The target was Ras association domain-containing protein 3.

Target sequence: MELRRPITVRTRTNAQSHANGNGNDTAFYLPKGSINILHISSTNTVREVIEALLKKFLVADNPAKFALYKRCQKEDQVYMCKLSDREHPLYLRLVAGPNLETLSFVLREHETGDVMWEAFTIPELQNFLRILDKEEDEQLQSLKRRYSSYKEKLEEALSGVRKPG

Starting minibinder: SEEEEEEEEGESSSSQAFFFSAPDANGELRLLPIQGLDKPPSEASPEELVRAARITLRSYAPELGLSPEEIEEAVRRFAAELAQ

Folding the sequences together gives this model.
């Protein structure tokens, strides 16, 4: 019953043997370092990009199970935003400007793609909400500890009593 | 809805881009803007594509979980695929 956020978008396909060096027994489990080239125009929608990716990697799964995320990393922070199927990923990239090439797109299975939310009872939904709240709090506390540690080191350095050597 | 805001509206501003796609350290597939290439991949020599792949993978190495040695291995495999 423990609900967790998907960490990876890996699906197994039995239909696949190969596409540019893919592993054939794990539709989305690709050999480390596999590389393909994908051509996208500014008129391509998220749905079309998902379909093209699945086709190139010979994933037999239904494209509706997947979502494309915009991932942007600035310094120590990562921002992920799920894109709707009708958005145009290349257009979003172009409008954001030449932003240090820190922007990338990530294909991930829908959190809700396999879940029929209305099929769950209210107690089950409440439990999922509690799990989500716990995960959020754990991430917040981890982040706070990291910055507190860094802040402590900076305050020591600013005190002026730290001598080299 | 669908008020024909698709392609009749001066799609002369439409543009194209090429991406390398590769799994990251968590096995999730990423689209990486190609670096180190100033022409469409269809116009590039295999050597130019290999150089671009190397530059691009190095730029994203932390996110991809690749060491310098793993990058060279991935590039060698890519080059072999291009030769086919």
């Amino acid at each position: 019953m423990e609900l967790r956020r998907p960490i990876t978008v890996r699906t197994r396909t039995n239909a696949q043997s190969h596409a540019n060096g893919n592993g054939n027994d794990t539709a989305f489990y690709l050999p480390k370092g596999s590389i393909n080239i994908l051509h996208i125009s500014s008129t391509n929608t998220v749905r079309e990009v998902i379909e093209a990716l699945l086709k190139k990697f010979l994933v037999a799964d239904n494209p509706a199970k997947f979502a494309l995320y915009k991932r942007c990393q600035k310094e120590d922070q990562v921002y992920m935003c799920k894109l709707s199927d009708r958005e145009h990923p290349l257009y979003l990239r172009l409008v954001a400007g030449p932003n240090l090439e820190t922007l990338s797109f990530v294909l991930r299975e829908h959190e809700t793609g396999d879940v029929m939310w209305e099929a769950f009872t209210i107690p089950e939904l409440q439990n999922f909400l509690r799990i989500l709240d716990k995960e959020e709090d754990e991430q917040l506390q981890s982040l706070k500890r990291r910055y507190s540690s860094y802040k402590e080191k900076l305050e020591e350095a600013l005190s002026g009593v730290r001598k080299p050597g | 809805s669908e008020e024909e805001e698709e392609e009749e509206e001066g799609e002369s501003s439409s543009s194209q881009a090429f991406f390398f796609s590769a799994p990251d350290a968590n096995g999730e597939l990423r689209l990486l803007p190609i670096q180190g290439l100033d022409k469409p991949p269809s116009e590039a020599s295999p050597e130019e594509l290999v150089r671009a792949a190397r530059i691009t993978l190095r730029s994203y190495a932390p996110e991809l979980g690749l060491s310098p040695e793993e990058i060279e291995e991935a590039v060698r495999r890519f080059a072999a695929e291009l030769a086919q």

All structures and binding changes described here came from computational prediction, and none was measured in the lab.

## Trial 1: S21->Q

The S21->Q variant was predicted to bind more weakly than the starting design. On the binder's first strand, S21 made a backbone hydrogen bond with target N36 and rested against F57. Glutamine kept both and added packing on N36 and K56. Extra contact was not enough, perhaps because a long polar side chain is costly to confine beside an aromatic ring. The starting design remained the current lead.

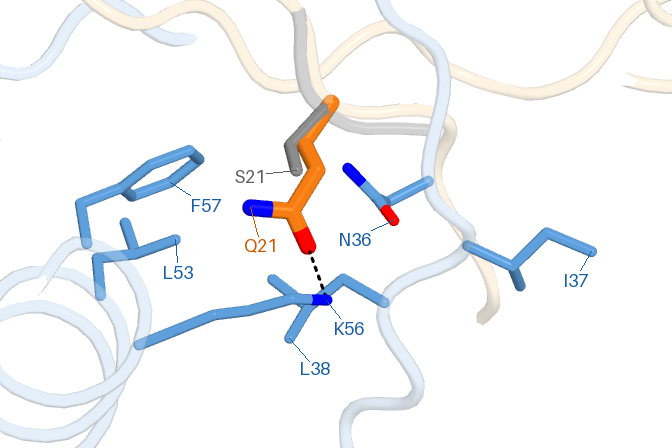
S21->Q near target N36, K56 and F57, with the old side chain in gray, the new one in orange and target residues in blue. Throughout, dashed lines are the polar contacts of just the one model drawn; the description keeps to bonds found in a majority of the models.

## Trial 2: Y60->F

The model suggested that Y60->F enhanced recognition of the target. Y60, on the binder's second helix, had no consistent target contact, while phenylalanine just grazed target T102 and S104. Elsewhere, binder E63 gained packing on target R71, and binder G65 lost its hydrogen bond to target K32. Dropping the hydroxyl may have let the ring settle more easily, though such light contact explains little. This variant became the current lead.

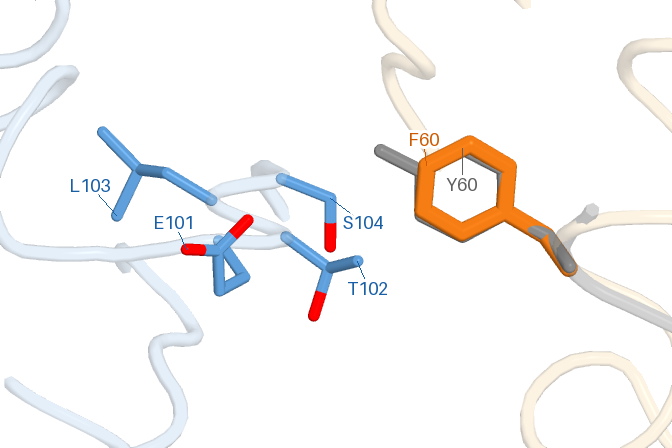
Y60->F beside target E101, T102, L103 and S104.

## Trial 3: F18->Y

F18->Y left predicted affinity about where it was. Both rings lay against target H39 from the binder's first strand, and the added hydroxyl found no partner, so it presumably had little to contribute. The current lead kept F18.

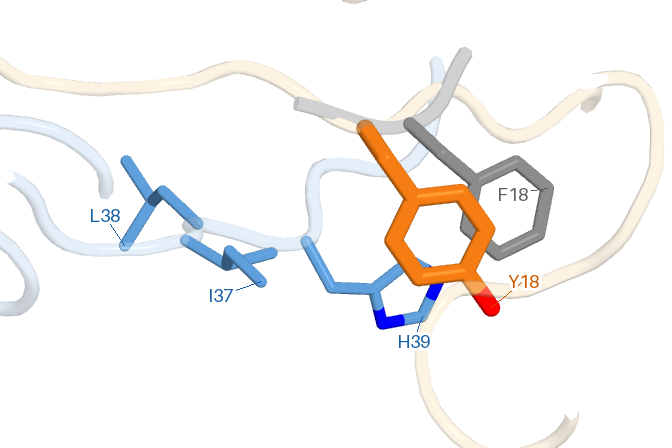
F18->Y next to target I37, L38 and H39.

## Trial 4: S21->V and F60->W

The variant combining S21->V and F60->W was expected to bind more strongly than the current lead. V21 preserved the backbone bond to target N36 and the contact with F57, and added packing on N36 and L53. Valine favors strands and, unlike the glutamine tried earlier, offers a compact nonpolar surface to those hydrophobic residues.

Meanwhile, the larger ring of W60 packed against target T102, L103 and S104, where phenylalanine had made only glancing contact. Either replacement could account for the gain, and both were carried forward.

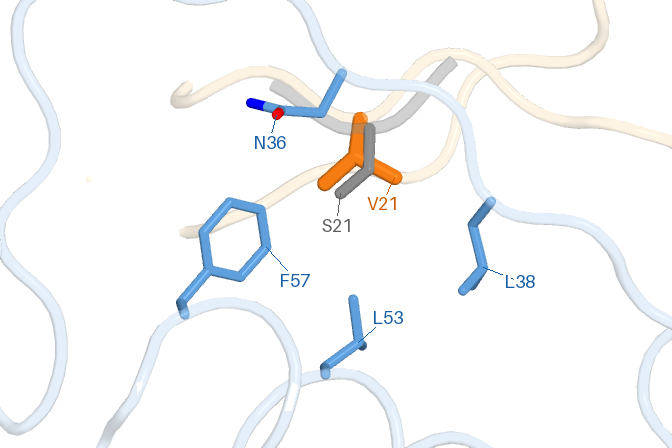
S21->V among target N36, L38, L53 and F57.

## Trial 5: A17->N

According to the model, A17->N improved recognition of the target. In the loop before the binder's first strand, both alanine and asparagine made a backbone hydrogen bond with target I40 and touched L90. The gains appeared elsewhere, with binder Q16 reaching target L94 and binder W60 reaching target R71. Asparagine may have favored a useful loop shape, but its own contacts did not explain the result. N17 joined the current lead.

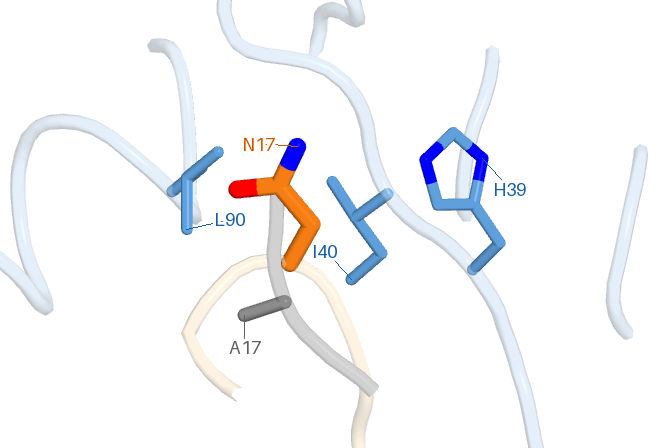
A17->N alongside target H39, I40 and L90.

## Trial 6: F20->W and A53->F

Together, F20->W and A53->F left predicted affinity far lower than before. W20 covered target I35 and I37 just as phenylalanine had, and F53, on the binder's second helix, leaned on I35, which alanine had only brushed. However, binder L31 lost target L38, and binder W60 lost target R71. Enlarging both residues around the same isoleucine may have caused crowding, though neither was tested alone. Both were dropped.

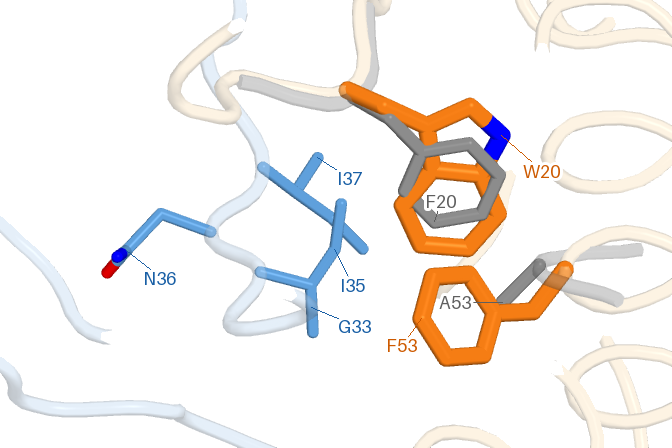
F20->W and A53->F around target G33, I35, N36 and I37.

## Trial 7: E28->A

The E28->A variant was predicted to bind on par with the current lead. E28, on the binder's second strand, had packed on target V106 and R108 and formed a salt bridge with the arginine. Alanine gave up the bridge and hardly reached either residue. The ion pair was apparently worth little, as is common when water competes for the charges. E28 stayed.

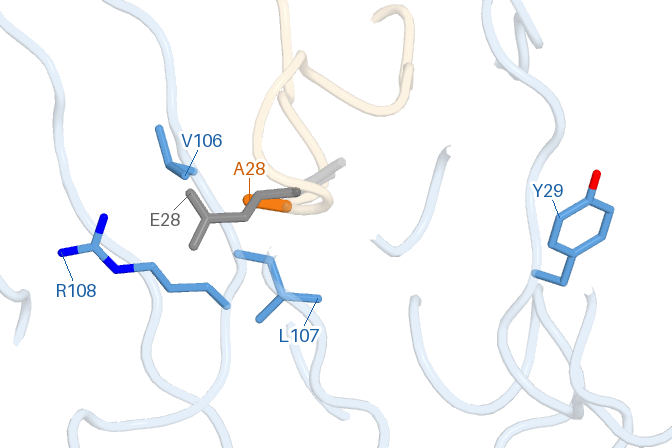
E28->A near target V106, L107 and R108.

## Trial 8: P33->K

The model indicated that P33->K hindered recognition of the target. P33, on the binder's second strand, had nestled against target L100, L103 and S104. Lysine kept the leucine contacts and, having the backbone NH that proline lacks, gained a hydrogen bond with L103, but it lost S104. Proline's rigid, nonpolar ring probably suited these leucines better than a flexible charged chain, even with the new bond. The current lead kept P33.

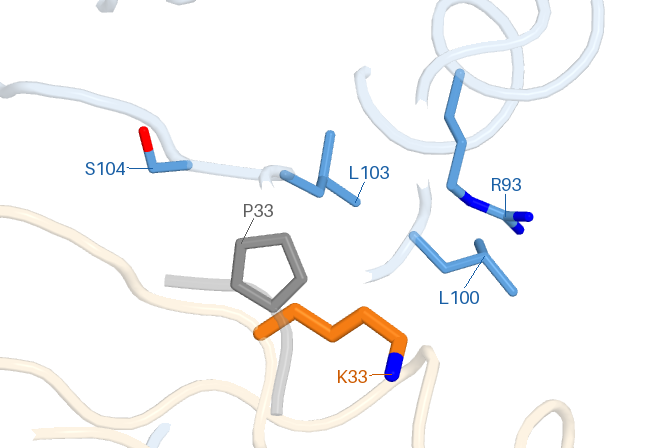
P33->K beside target R93, L100, L103 and S104.

## Trial 9: N26->G

With N26->G, computed affinity stayed roughly the same. This position lay in the loop joining the binder's strands, and neither residue made lasting contact with the target. Asparagine and glycine both fit tight turns well, which may be why the replacement was tolerated. It was not carried forward.

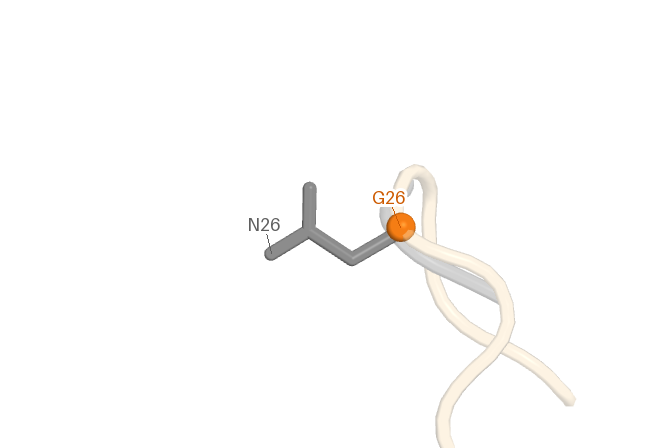
N26->G, with no target residue close enough to be drawn.

## Trial 10: V21->A and F78->L

The variant with V21->A and F78->L was expected to bind much more weakly than the current lead. A21 retained the backbone bond to target N36 and the contact with F57, but no longer packed on N36 or L53. On the binder's third helix, F78 had covered target I35 and I37, whereas leucine made no stable target contact. Both replacements removed nonpolar packing, a likely cause of the drop, although their shares could not be separated. Neither was kept.

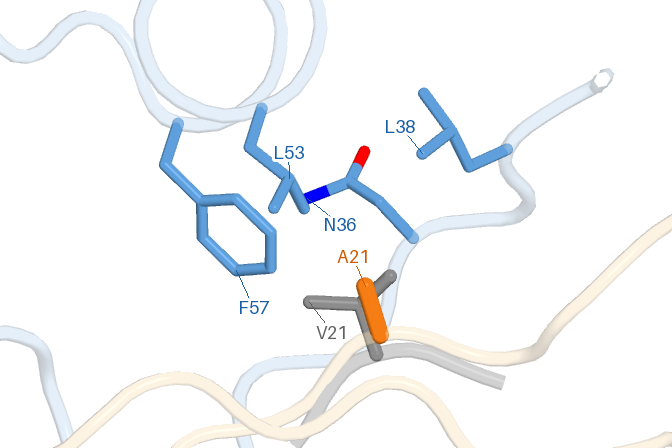
V21->A among target N36, L38, L53 and F57.

## Trial 11: F20->A

In the model, F20->A impaired recognition of the target. The ring of F20 had spanned target I35 and I37, while alanine only skimmed I35 and N36. Binder I34 picked up contact with target I37, evidently without making up the difference. This single replacement suggested that the isoleucines needed a substantial hydrophobic cover. F20 was retained.

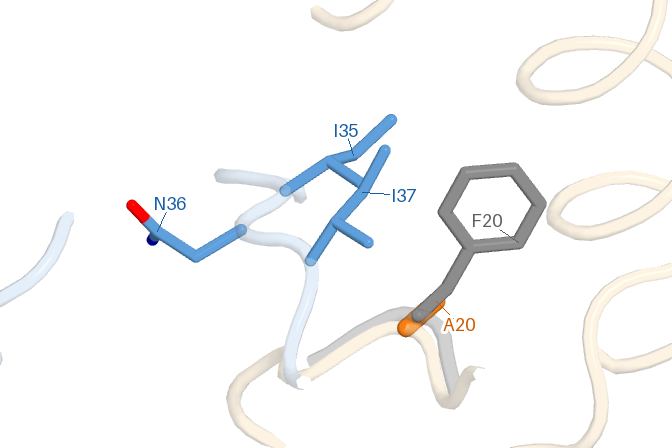
F20->A facing target I35, N36 and I37.

## Trial 12: F18->I and W60->E

Combining F18->I with W60->E left modelled affinity far below that of the current lead. I18 still touched target I37 and H39, as phenylalanine did. W60 had been lying across target R71, E101, L103 and S104, and glutamate held none of those contacts. It lacks the broad ring surface and may also have been repelled by E101. That made position 60 the likelier cause, though a cost from I18 could not be excluded. Both were discarded.

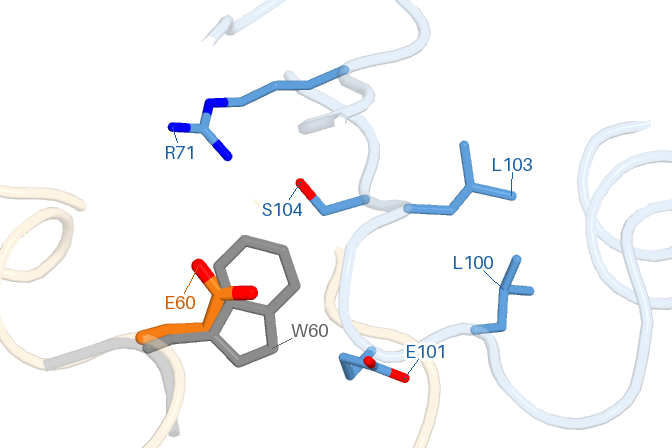
W60->E near target R71, E101, L103 and S104.

## Trial 13: E28->D

The E28->D variant was predicted to bind about as well as the current lead. The shorter aspartate kept the salt bridge and packing with target R108 but let go of V106. Since alanine had also been tolerated, neither length nor charge seemed to matter much here. The current lead was unchanged.

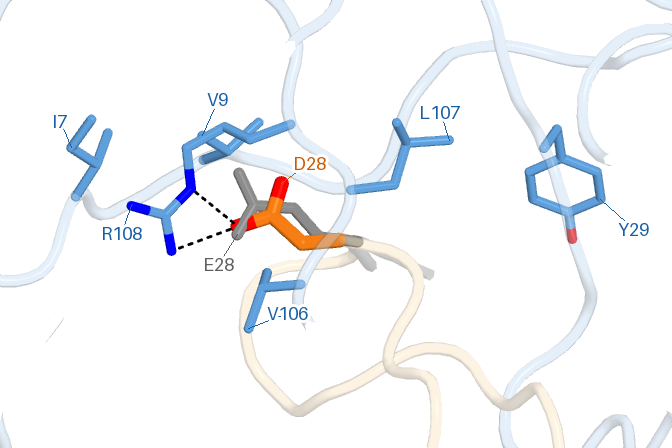
E28->D beside target V106, L107 and R108.

## Trial 14: F19->V and L29->F

The model suggested that F19->V with L29->F severely hindered recognition of the target. V19 kept the first strand's backbone bond to target L38 and its contact with I40, but traded R93 and F105 for L38 and L90. On the second strand, L29 had fitted among target F28, L30, F57 and L107. Phenylalanine lost F28, F57 and the backbone bond to L107.

The pair was as nonpolar as before, so shape was the probable problem, with valine too short, the new ring too bulky, or both. Neither replacement was adopted.

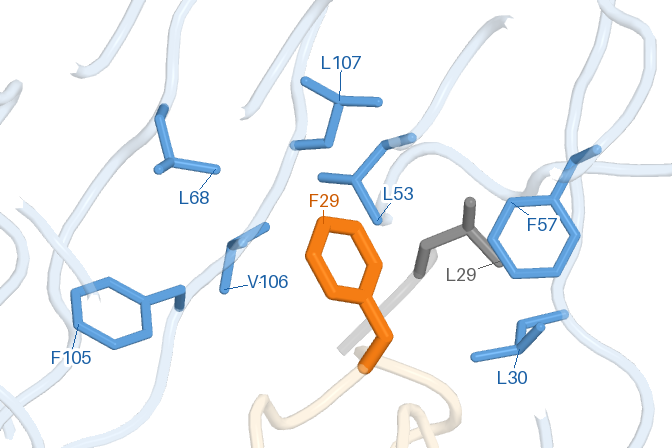
L29->F among target L30, F57, F105 and L107.

## Trial 15: D24->E and E63->L

D24->E together with E63->L left predicted affinity much lower. Position 24, on the binder's first strand, was marginal either way, brushing target V106 before and R71 afterwards. E63, on the second helix, had packed against target R71 and formed a salt bridge with it, whereas leucine only grazed R71 and Q73. The binder also shifted on the target, and its W60 came away from R71. Losing the charge pair plausibly loosened this side of the interface, but E63->L was not tested alone. Both were dropped.

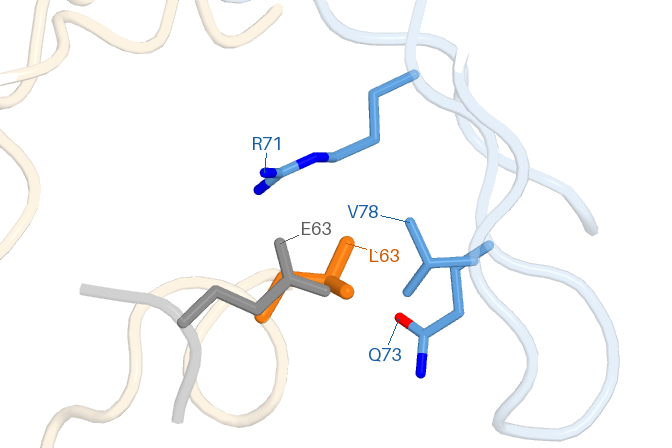
E63->L near target R71, Q73 and V78.

## Trial 16: F19->R

The F19->R variant was expected to bind far more weakly than the current lead. Arginine kept the backbone bond to target L38 but lost the packing that F19 had made on I40, R93 and F105, and the binder moved out of its earlier position. A positive charge was probably a poor match for a largely hydrophobic site bordered by another arginine. F19 stayed.

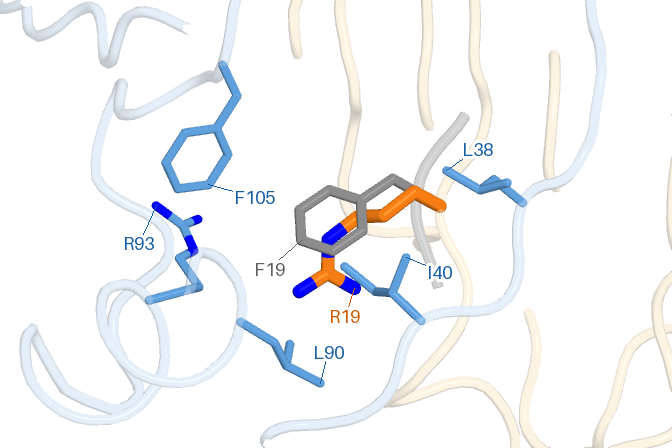
F19->R among target L38, I40, L90, R93 and F105.

## Trial 17: R30->W

The model suggested that R30->W had little effect on recognition of the target. R30, on the binder's second strand, had touched target S104 and V106 while sitting near the like charge of R71. Tryptophan kept those contacts and packed on R71 as well, but binder W60 lost R71 and binder L31 lost target L38. Any relief of repulsion may have been offset by these losses. The current lead kept R30.

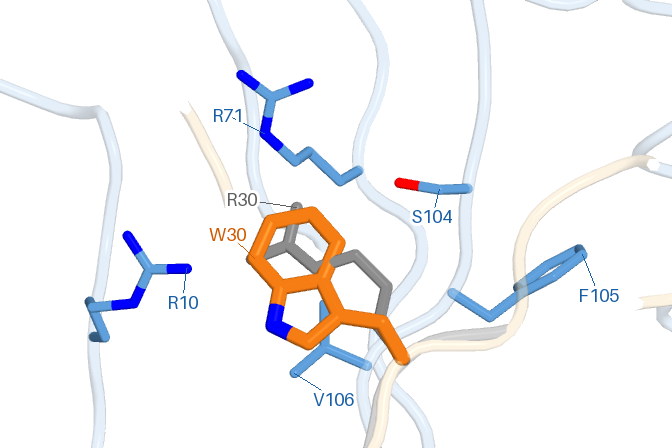
R30->W beside target R71, S104 and V106.

## Trial 18: Q35->F

Q35->F left computed affinity far lower than before. Q35, in the loop after the binder's second strand, had rested on target L100, while phenylalanine lost that contact and merely brushed R93. Binder P33 also lost target L100, and binder Q16 lost target L94. The ring may have disturbed packing around the loop, although these modest changes did not fully explain so large a drop. It was not kept.

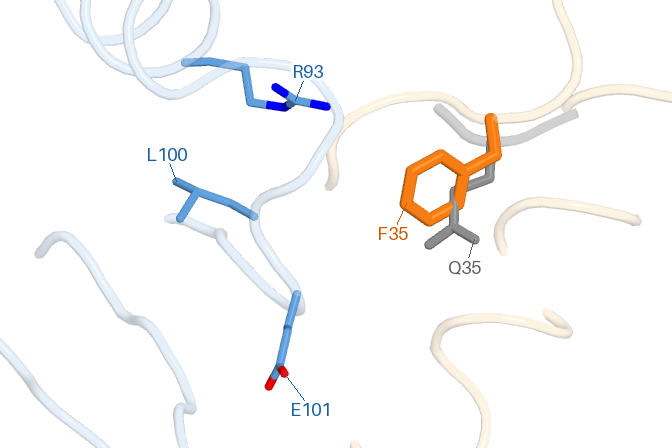
Q35->F near target R93, L100 and E101.

## The final design and what the predictions favored

The best design came from trial 5 and carried A17->N, S21->V and Y60->W. It was predicted to bind far better than the start, with a confidently modelled interface.

Final sequence: SEEEEEEEEGESSSSQNFFFVAPDANGELRLLPIQGLDKPPSEASPEELVRAARITLRSWAPELGLSPEEIEEAVRRFAAELAQ

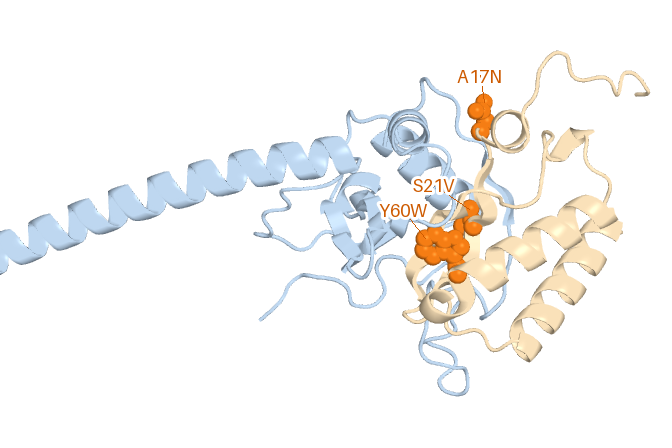
The final complex, with the target in pale blue, the binder in pale orange and side chains that differ from the start as orange spheres.

The predictions favored a binder that paired its backbone with two target strands: binder N17, F19 and V21 with target I40, L38 and N36, and binder L29 and L31 with target L107 and F105. Around that frame, they favored closely fitted nonpolar side chains. The clearest cases were binder F19 against target I40, R93 and F105, binder F20 over target I35 and I37, and binder P33 by target L100 and L103. Single replacements also supported N17 and Q35, for less obvious reasons.

Evidence from paired replacements pointed to a compact branched residue at binder position 21, leucine at 29, phenylalanine at 78, a large aromatic at 60 and an acid at 63 facing target R71. Binder positions 26, 28 and 30 tolerated the replacements tried, as did 18 with tyrosine.

The predictions argued against long polar or charged side chains at binder positions 19, 21 and 33, shrinking the cover over target I35 and I37, enlarging 20 and 53 together, and placing phenylalanine at 35.